Substitutions in a nanobody designed against a Microbulbifer DUF3853 family protein

The starting design is a nanobody (VHH) modelled against a DUF3853 family protein from Microbulbifer, or possibly one domain of it. All structures and outcomes here come from computational prediction and assessment of the interface, with nothing measured.

Target sequence: MRPINQKQPINPQFLYRASECARLFGVSLTTWWRWSSSGKTKRGVRLAPRIIVWEGEYLLELKHKLITCEEDC

Starting nanobody sequence: QVQLQESGGGLVQAGGSLKLSCTASGLTSSIWALGWFRQIARKKREFVASIGRYSGYTNYLDSVKGRFIISRDDAKNTLYLQMNSLKPEDTAVYYCAAATSYYSKSSEEAYDYWGQGTQVTVSS

In silico complex, binder last:
């Protein structure tokens, strides 16, 4: 049985929905939306009325920043 | 205070190579990316290349892809642009820049800190 891999690589060329972002960062969907609304992460890009996405390049940079920064992240 | 200083510009023949350097000081955790832009006289500044501050992921203007290589040396706080197979159309003032917000890595509005520029002239 393969373990669930919660550390899937972020593809910088993809666009990710909020649920996918939450999974990539190991947080609940509610937490991801709270981060976005509070400014911990940038707001998503609205492609259509019910479609909000985050760029993979941003998510990759954010993940590396959070691992590296102790006080500001 | 973030300060950026370019060097390495000059005159080179078409087909030649040149390596630009940008010494950076005062980089804070709020810097998301470093990049190179160029400006041909009386035209808007054009994105050339960027590198992610933490990830090292690179982006290039399509017309320079395969010819230019952006890199950095964190120990020296120095950003580089290796320019190969230079063409007369590459003639421009080249600027080093640092971005504090992530809206678009190829848009100059994302970059808040700029060097003074270094002239690159490619002759035929």
């Amino acid at each position: 049985m393969r373990p669930i891999n919660q550390k899937q690589p972020i593809n910088p060329q993809f666009l990710y929905r909020a649920s996918e972002c939450a999974r990539l960062f190991g947080v609940s969907l509610t937490t991801w939306w709270r981060w976005s609304s509070s400014g911990k992460t940038k707001r998503g890009v609205r492609l259509a009325p019910r479609i909000i996405v985050w760029e993979g390049e941003y998510l990759l940079e954010l993940k590396h920043k959070l691992i590296t920064c102790e006080e500001d992240c | 205070q973030v300060q950026l200083q370019e060097s390495g510009g000059g005159l080179v023949q078409a087909g030649g190579s040149l390596k630009l350097s940008c010494t950076a000081s005062g980089l804070t955790s709020s810097i998301w990316a470093l990049g190179w832009f160029r400006q041909i006289a009386r035209k808007k500044r054009e994105f050339v290349a960027s590198i992610g501050r933490y990830s090292g992921y690179t982006n290039y203007l399509d017309s320079v892809k395969g010819r230019f290589i952006i890199s950095r040396d964190d120990a020296k706080n120095t950003l580089y642009l290796q320019m190969n197979s230079l063409k007369p159309e590459d003639t421009a003032v080249y600027y080093c820049a640092a971005a504090t917000s992530y809206y678009s890595k190829s848009s100059e509005e994302a970059y808040d800190y700029w060097g003074q520029g270094t002239q690159v002239t490619v002759s035929s």

Numbering is sequential along each chain. The nanobody sits on a mostly helical stretch of the target, from E57 to C69. In CDR1, S29 makes a backbone hydrogen bond to target K65, and W32 lies against target Y58, E61, L62 and K65. In CDR2, R53, Y54 and S55 all hydrogen-bond to target E61, Y57 rests on target P12, E57 and L60, and N59 hydrogen-bonds to target E57. From CDR3, Y102 touches target E57 and Y58, and K105 forms a salt bridge with E57. This design is the current lead until a variant improves on it.

The G52→Y variant is predicted to bring no real gain or loss. Glycine at this CDR2 position only grazes target E61, whereas tyrosine packs against E57 and E61 and hydrogen-bonds to E57. Meanwhile, binder W32 loses its contacts with target Y58, E61 and L62, which may cancel the benefit. The starting design remains the current lead.

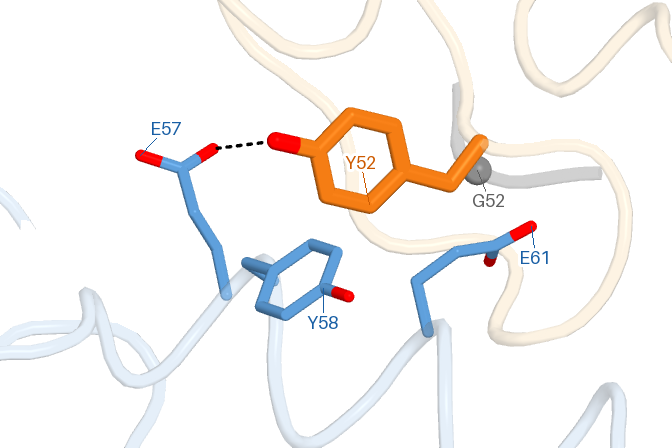
G52→Y beside target E57, Y58 and E61, with the old side chain in gray, the new one in orange and target residues in blue. In every panel, a dashed line is a polar contact in that particular model; a bond that most other predictions lack is treated as absent in the text.

For G52→S + Y102→E + Y103→L, predicted binding to the target is lower. S52 only brushes target E57 and E61, and CDR3 position 103 makes no lasting contact with either side chain. E102 keeps target Y58 but loses E57, and binder S55 and K105 lose packing on E61 and E57, respectively. A carboxylate near acidic E57 is a plausible cause, though the three effects cannot be separated.

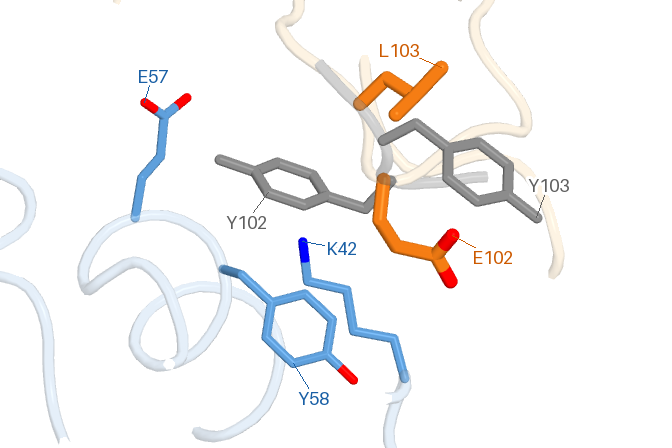
Y102→E and Y103→L with target K42, E57 and Y58.

Following G52→K + Y54→D + Y57→Q, this binder is predicted to bind far more weakly. No reliable pose emerges. Two CDR2 rings are removed together: Y54, which covered target E61, H64, K65, T68 and C69, and Y57, which covered P12, E57 and L60. Smaller polar side chains probably replace that surface poorly, and a long lysine at 52 may add crowding.

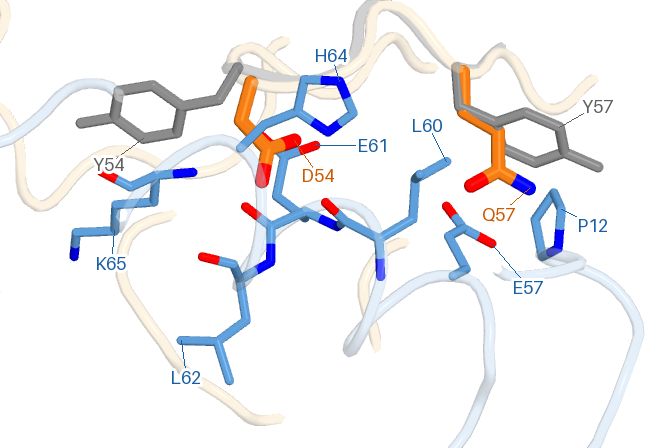
Y54→D and Y57→Q laid onto the earlier design's pose, with target P12, E57, L60, E61, H64 and K65.

The Y54→K + Y57→L variant is a drop, predicted to bind the target worse. The nanobody adopts a different pose, in which K54 has no consistent target contact and L57 only skims target E57. With position 52 unchanged this time, the result suggests that one or both tyrosines help seat CDR2.

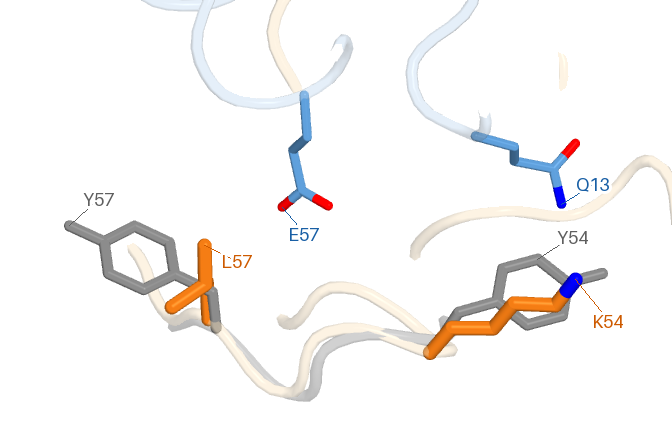
Y54→K and Y57→L near target Q13 and E57, with the old binder laid onto the new pose.

For Y54→W, predicted binding to the target is higher. Tryptophan retains the backbone hydrogen bond to target E61 and lies against the same residues as tyrosine: E61, H64, K65, T68 and C69. The contacts alone do not explain the gain, but the larger indole may cover this end of the helix more fully. W54 is carried forward in the new current lead.

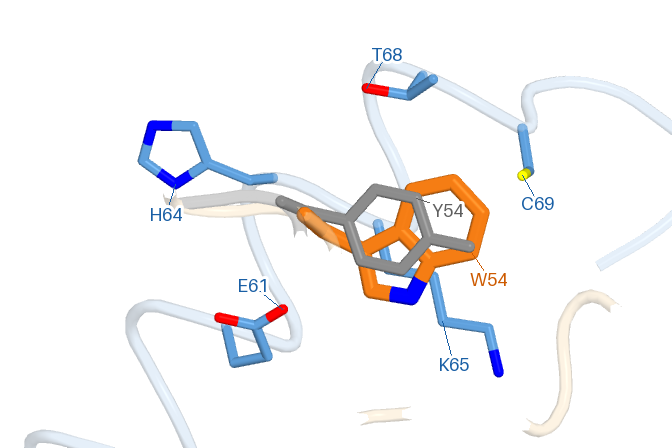
Y54→W against target E61, H64, K65, T68 and C69.

Following G52→E, this binder is expected to bind far more weakly. The model cannot place it with confidence. Where glycine just reached target E61, the substitution would put a negative charge beside both E57 and E61. Tyrosine was tolerated here, so charge repulsion is a likelier explanation than size alone.

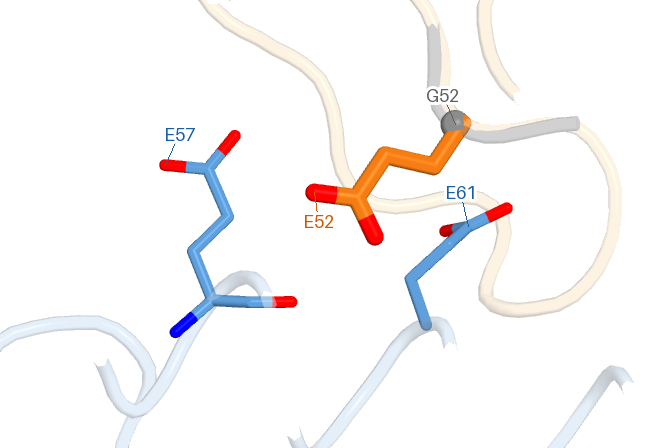
G52→E laid onto the earlier design's pose, with target E57 and E61.

The R53→Y variant shows no predicted gain or loss. Both residues hydrogen-bond to target E61 through the CDR2 backbone, which probably explains why such different side chains are interchangeable. The current lead keeps R53.

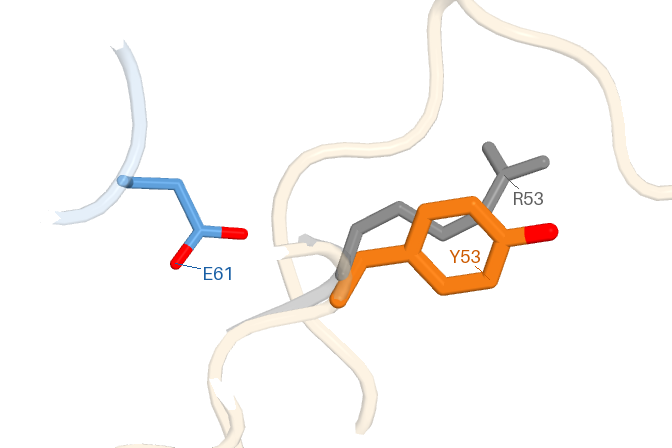
R53→Y next to target E61.

For W32→F, predicted binding to the target is much lower. The CDR1 tryptophan spanned target Y58, E61, L62 and K65, and with phenylalanine no dependable pose is found. The smaller ring may give too little support in this particular design, but there are no new contacts with which to check that idea.

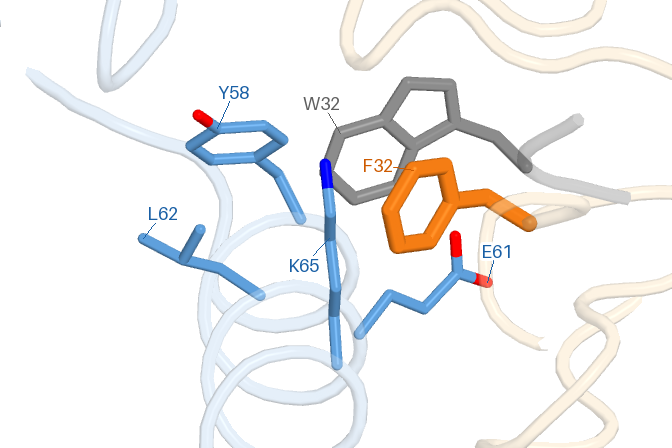
W32→F with target Y58, E61, L62 and K65.

Following W54→Q + Y57→N + S104→T, this binder is predicted to bind far more weakly. Its placement becomes uncertain. S104 in CDR3 had no regular target contact, while W54 and Y57 together covered much of the helix. Exchanging those rings for amides is the likeliest cause, in line with the earlier variants that removed both.

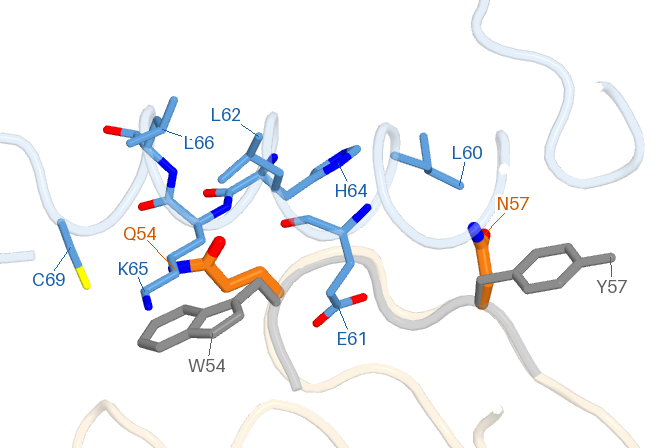
W54→Q and Y57→N laid onto the earlier design's pose, with target L60, E61, H64, K65 and C69.

The W32→Y + L34→M + S104→P variant is predicted to bind the target worse and is dropped. Y32 holds on to target Y58 and E61 but no longer reaches L62 or K65, and binder W54 loses its packing on E61. Positions 34 and 104 have no stable target contact before or after. Reduced coverage could account for the decline, although methionine or proline might also reshape the loops.

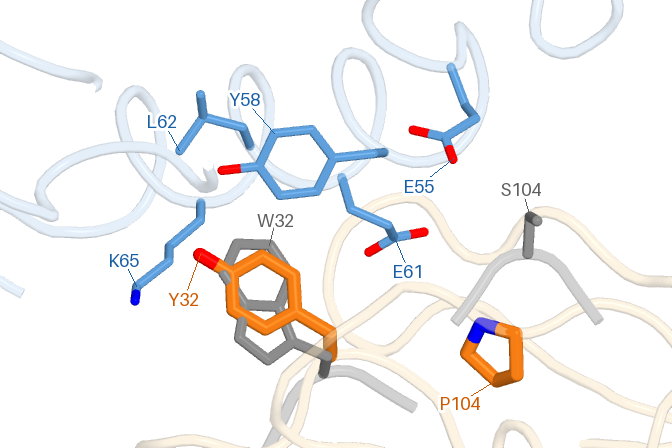
W32→Y and S104→P with target E55, Y58, E61, L62 and K65.

For W32→Q + N59→K, computed binding to the target is much lower. No trustworthy pose is obtained. Glutamine removes the CDR1 ring that lay on target Y58, E61, L62 and K65, while lysine replaces the asparagine that hydrogen-bonded to target E57. Lysine should suit an acidic partner, so suspicion falls on the missing ring, without proof.

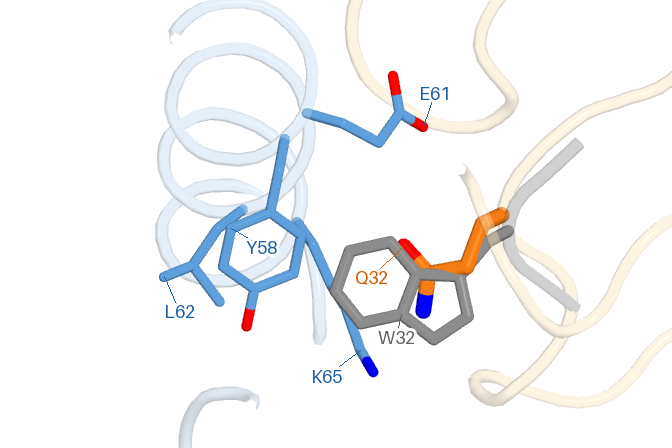
W32→Q with target Y58, E61, L62 and K65.

Following G52→F + N59→K, this binder is predicted to bind the target more strongly. F52 packs against target E57 and E61, where glycine offered almost nothing, and K59 turns the hydrogen bond with E57 into a salt bridge. Binder Y102 gains contact with target E55 and a hydrogen bond to E57, while W32 gives up K65 and Y57 gives up L60. A ring over the glutamates' carbon chains and a positive charge near a carboxylate both make chemical sense, but their shares of the gain are unknown. Both substitutions join W54 in the current lead.

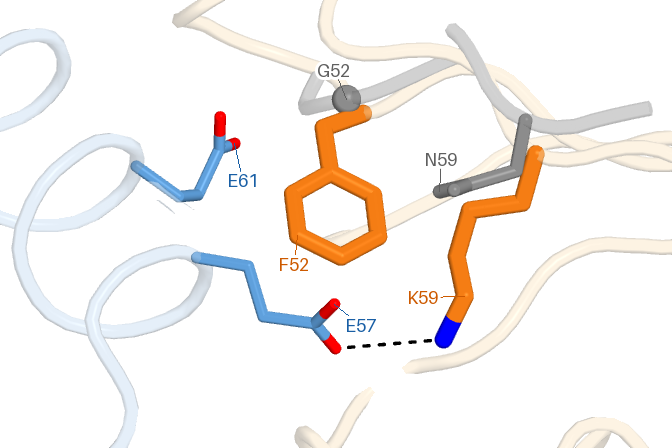
G52→F and N59→K at target E57 and E61.

The F52→V variant is a drop, predicted to bind the target far worse. It has no well-defined pose. Valine is probably too short to reproduce the ring's contact with target E57 and E61. Since glycine did support a pose in earlier designs, lost contact may be only part of the reason, and valine's branching close to the backbone may also fit poorly.

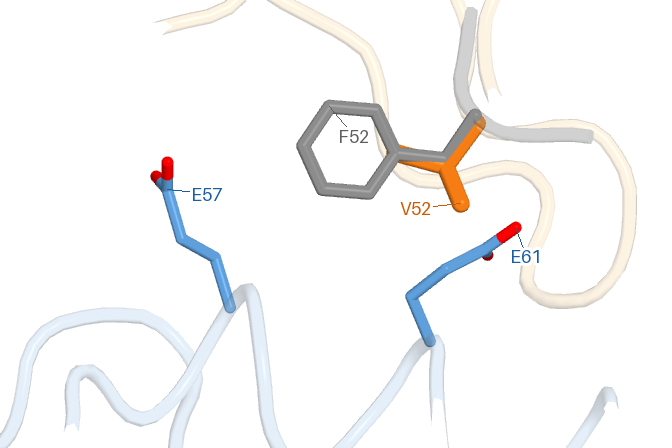
F52→V laid onto the earlier design's pose, with target E57 and E61.

For W32→Y, predicted binding to the target is much lower. In the current lead, W32 touches target Y58, E61 and L62, but tyrosine retains only E61. With no accompanying substitution, this loss belongs to position 32. Tyrosine's shape or polar hydroxyl may suit the partly hydrophobic patch poorly.

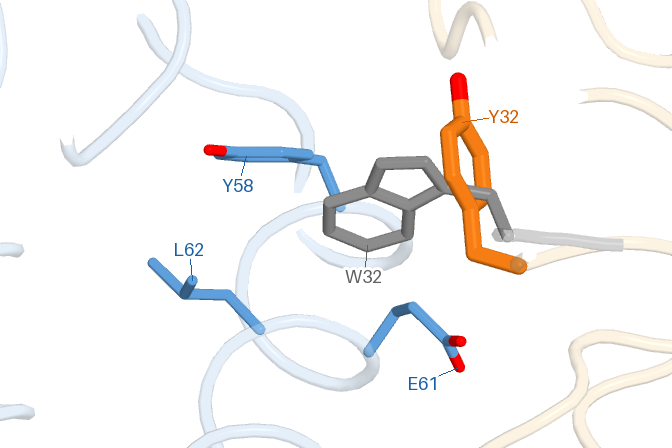
W32→Y with target Y58, E61 and L62.

Following Y102→W, this binder is expected to bind more weakly. In the current lead, Y102 lies against target K42, E55, E57 and Y58 and hydrogen-bonds to E57. Tryptophan keeps the packing on K42, E57 and Y58 and adds E61, while binder W32 regains target K65. However, the E55 contact and the hydrogen bond disappear, suggesting that tyrosine's polar fit is worth more here than extra ring area.

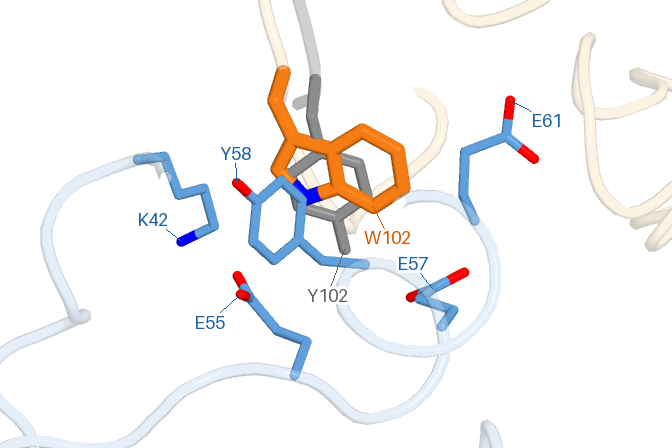
Y102→W among target K42, E55, E57, Y58 and E61.

The F52→A + Y102→R variant is predicted to bind the target far worse and is dropped. A52 only just reaches target E61. R102 touches target K42 and Y58 and hydrogen-bonds to the backbone of G39, but despite its positive charge it loses E55 and E57. Binder W32 again picks up target K65. Both substitutions remove a ring from around E57, and either or both could be responsible.

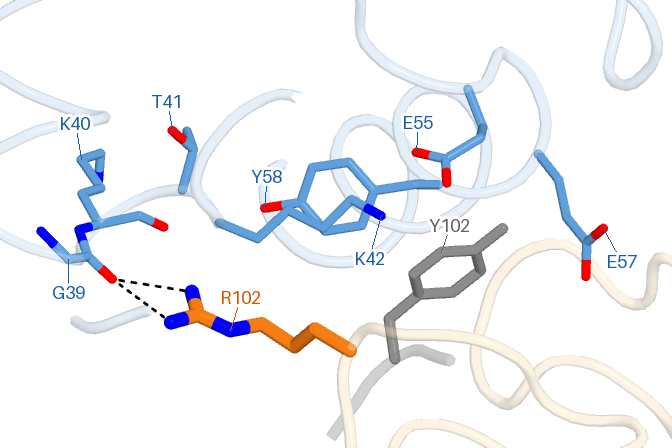
Y102→R with target G39, K42, E55, E57 and Y58.

For S29→K + W32→F + R53→Y, predicted binding to the target is higher. K29 preserves the backbone hydrogen bond to target K65 and extends CDR1 to a target loop, touching C69 and forming a salt bridge with D72. F32 keeps target Y58 and E61 but loses L62, and Y53 retains the backbone bond to E61. Binder Y57 recovers target L60, and K59 adds packing on E57. The new salt bridge is an attractive explanation, but it is not tested alone. In an earlier design, R53→Y was neutral and W32→F was strongly unfavorable, so the effect of F32 appears to depend on the rest of the binder. All three substitutions are kept.

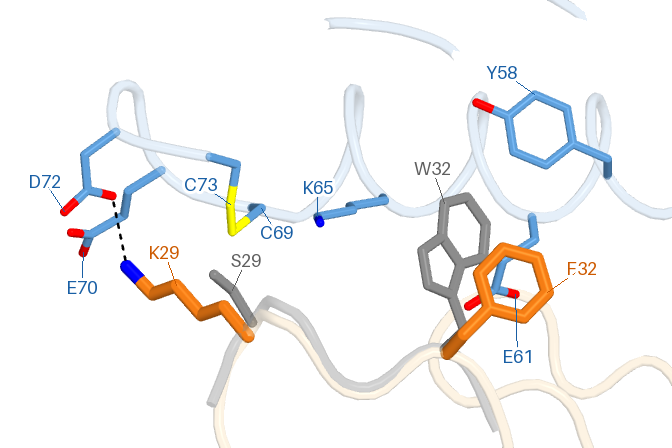
S29→K and W32→F with target Y58, E61, K65, C69 and D72.

This last variant is the best overall, carrying S29→K + W32→F + G52→F + R53→Y + Y54→W + N59→K. Its interface is modelled with confidence, and it is predicted to bind far better than the starting design.

Final nanobody sequence: QVQLQESGGGLVQAGGSLKLSCTASGLTKSIFALGWFRQIARKKREFVASIFYWSGYTKYLDSVKGRFIISRDDAKNTLYLQMNSLKPEDTAVYYCAAATSYYSKSSEEAYDYWGQGTQVTVSS

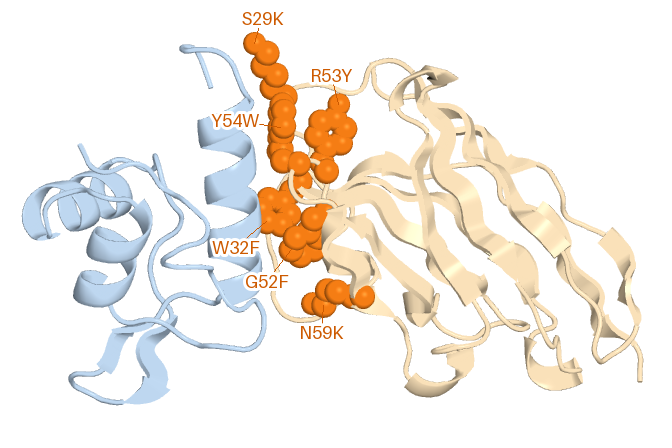
The whole final complex, with the target in pale blue, the binder in pale orange and side chains that differ from the start as orange spheres.

For this target, the predictions favor aromatic cover along the helix, with lysines reaching acidic residues at either end. CDR2 carries most of the interface: phenylalanine at 52 over target E57 and E61, tryptophan at 54 over E61 through C69, and tyrosine at 57 over P12, E57 and L60. Binder positions 53 to 55 hold target E61 through backbone hydrogen bonds, with serine retained at 55 and either arginine or tyrosine accepted at 53. In CDR3, tyrosine at 102 combines packing with a hydrogen bond to target E57. Binder K59 and K29 pair with target E57 and D72, though each is favored only as part of a combination. Position 32 prefers a nonpolar ring against target Y58 and E61, with tryptophan the dependable choice and phenylalanine favored only in the final combination.

The predictions argue against glutamate or valine at binder position 52, tyrosine at 32, tryptophan at 102, and removing the rings at 54 and 57 together. More tentatively, from combined substitutions, they also disfavor a charged side chain at 102 and glutamine at 32.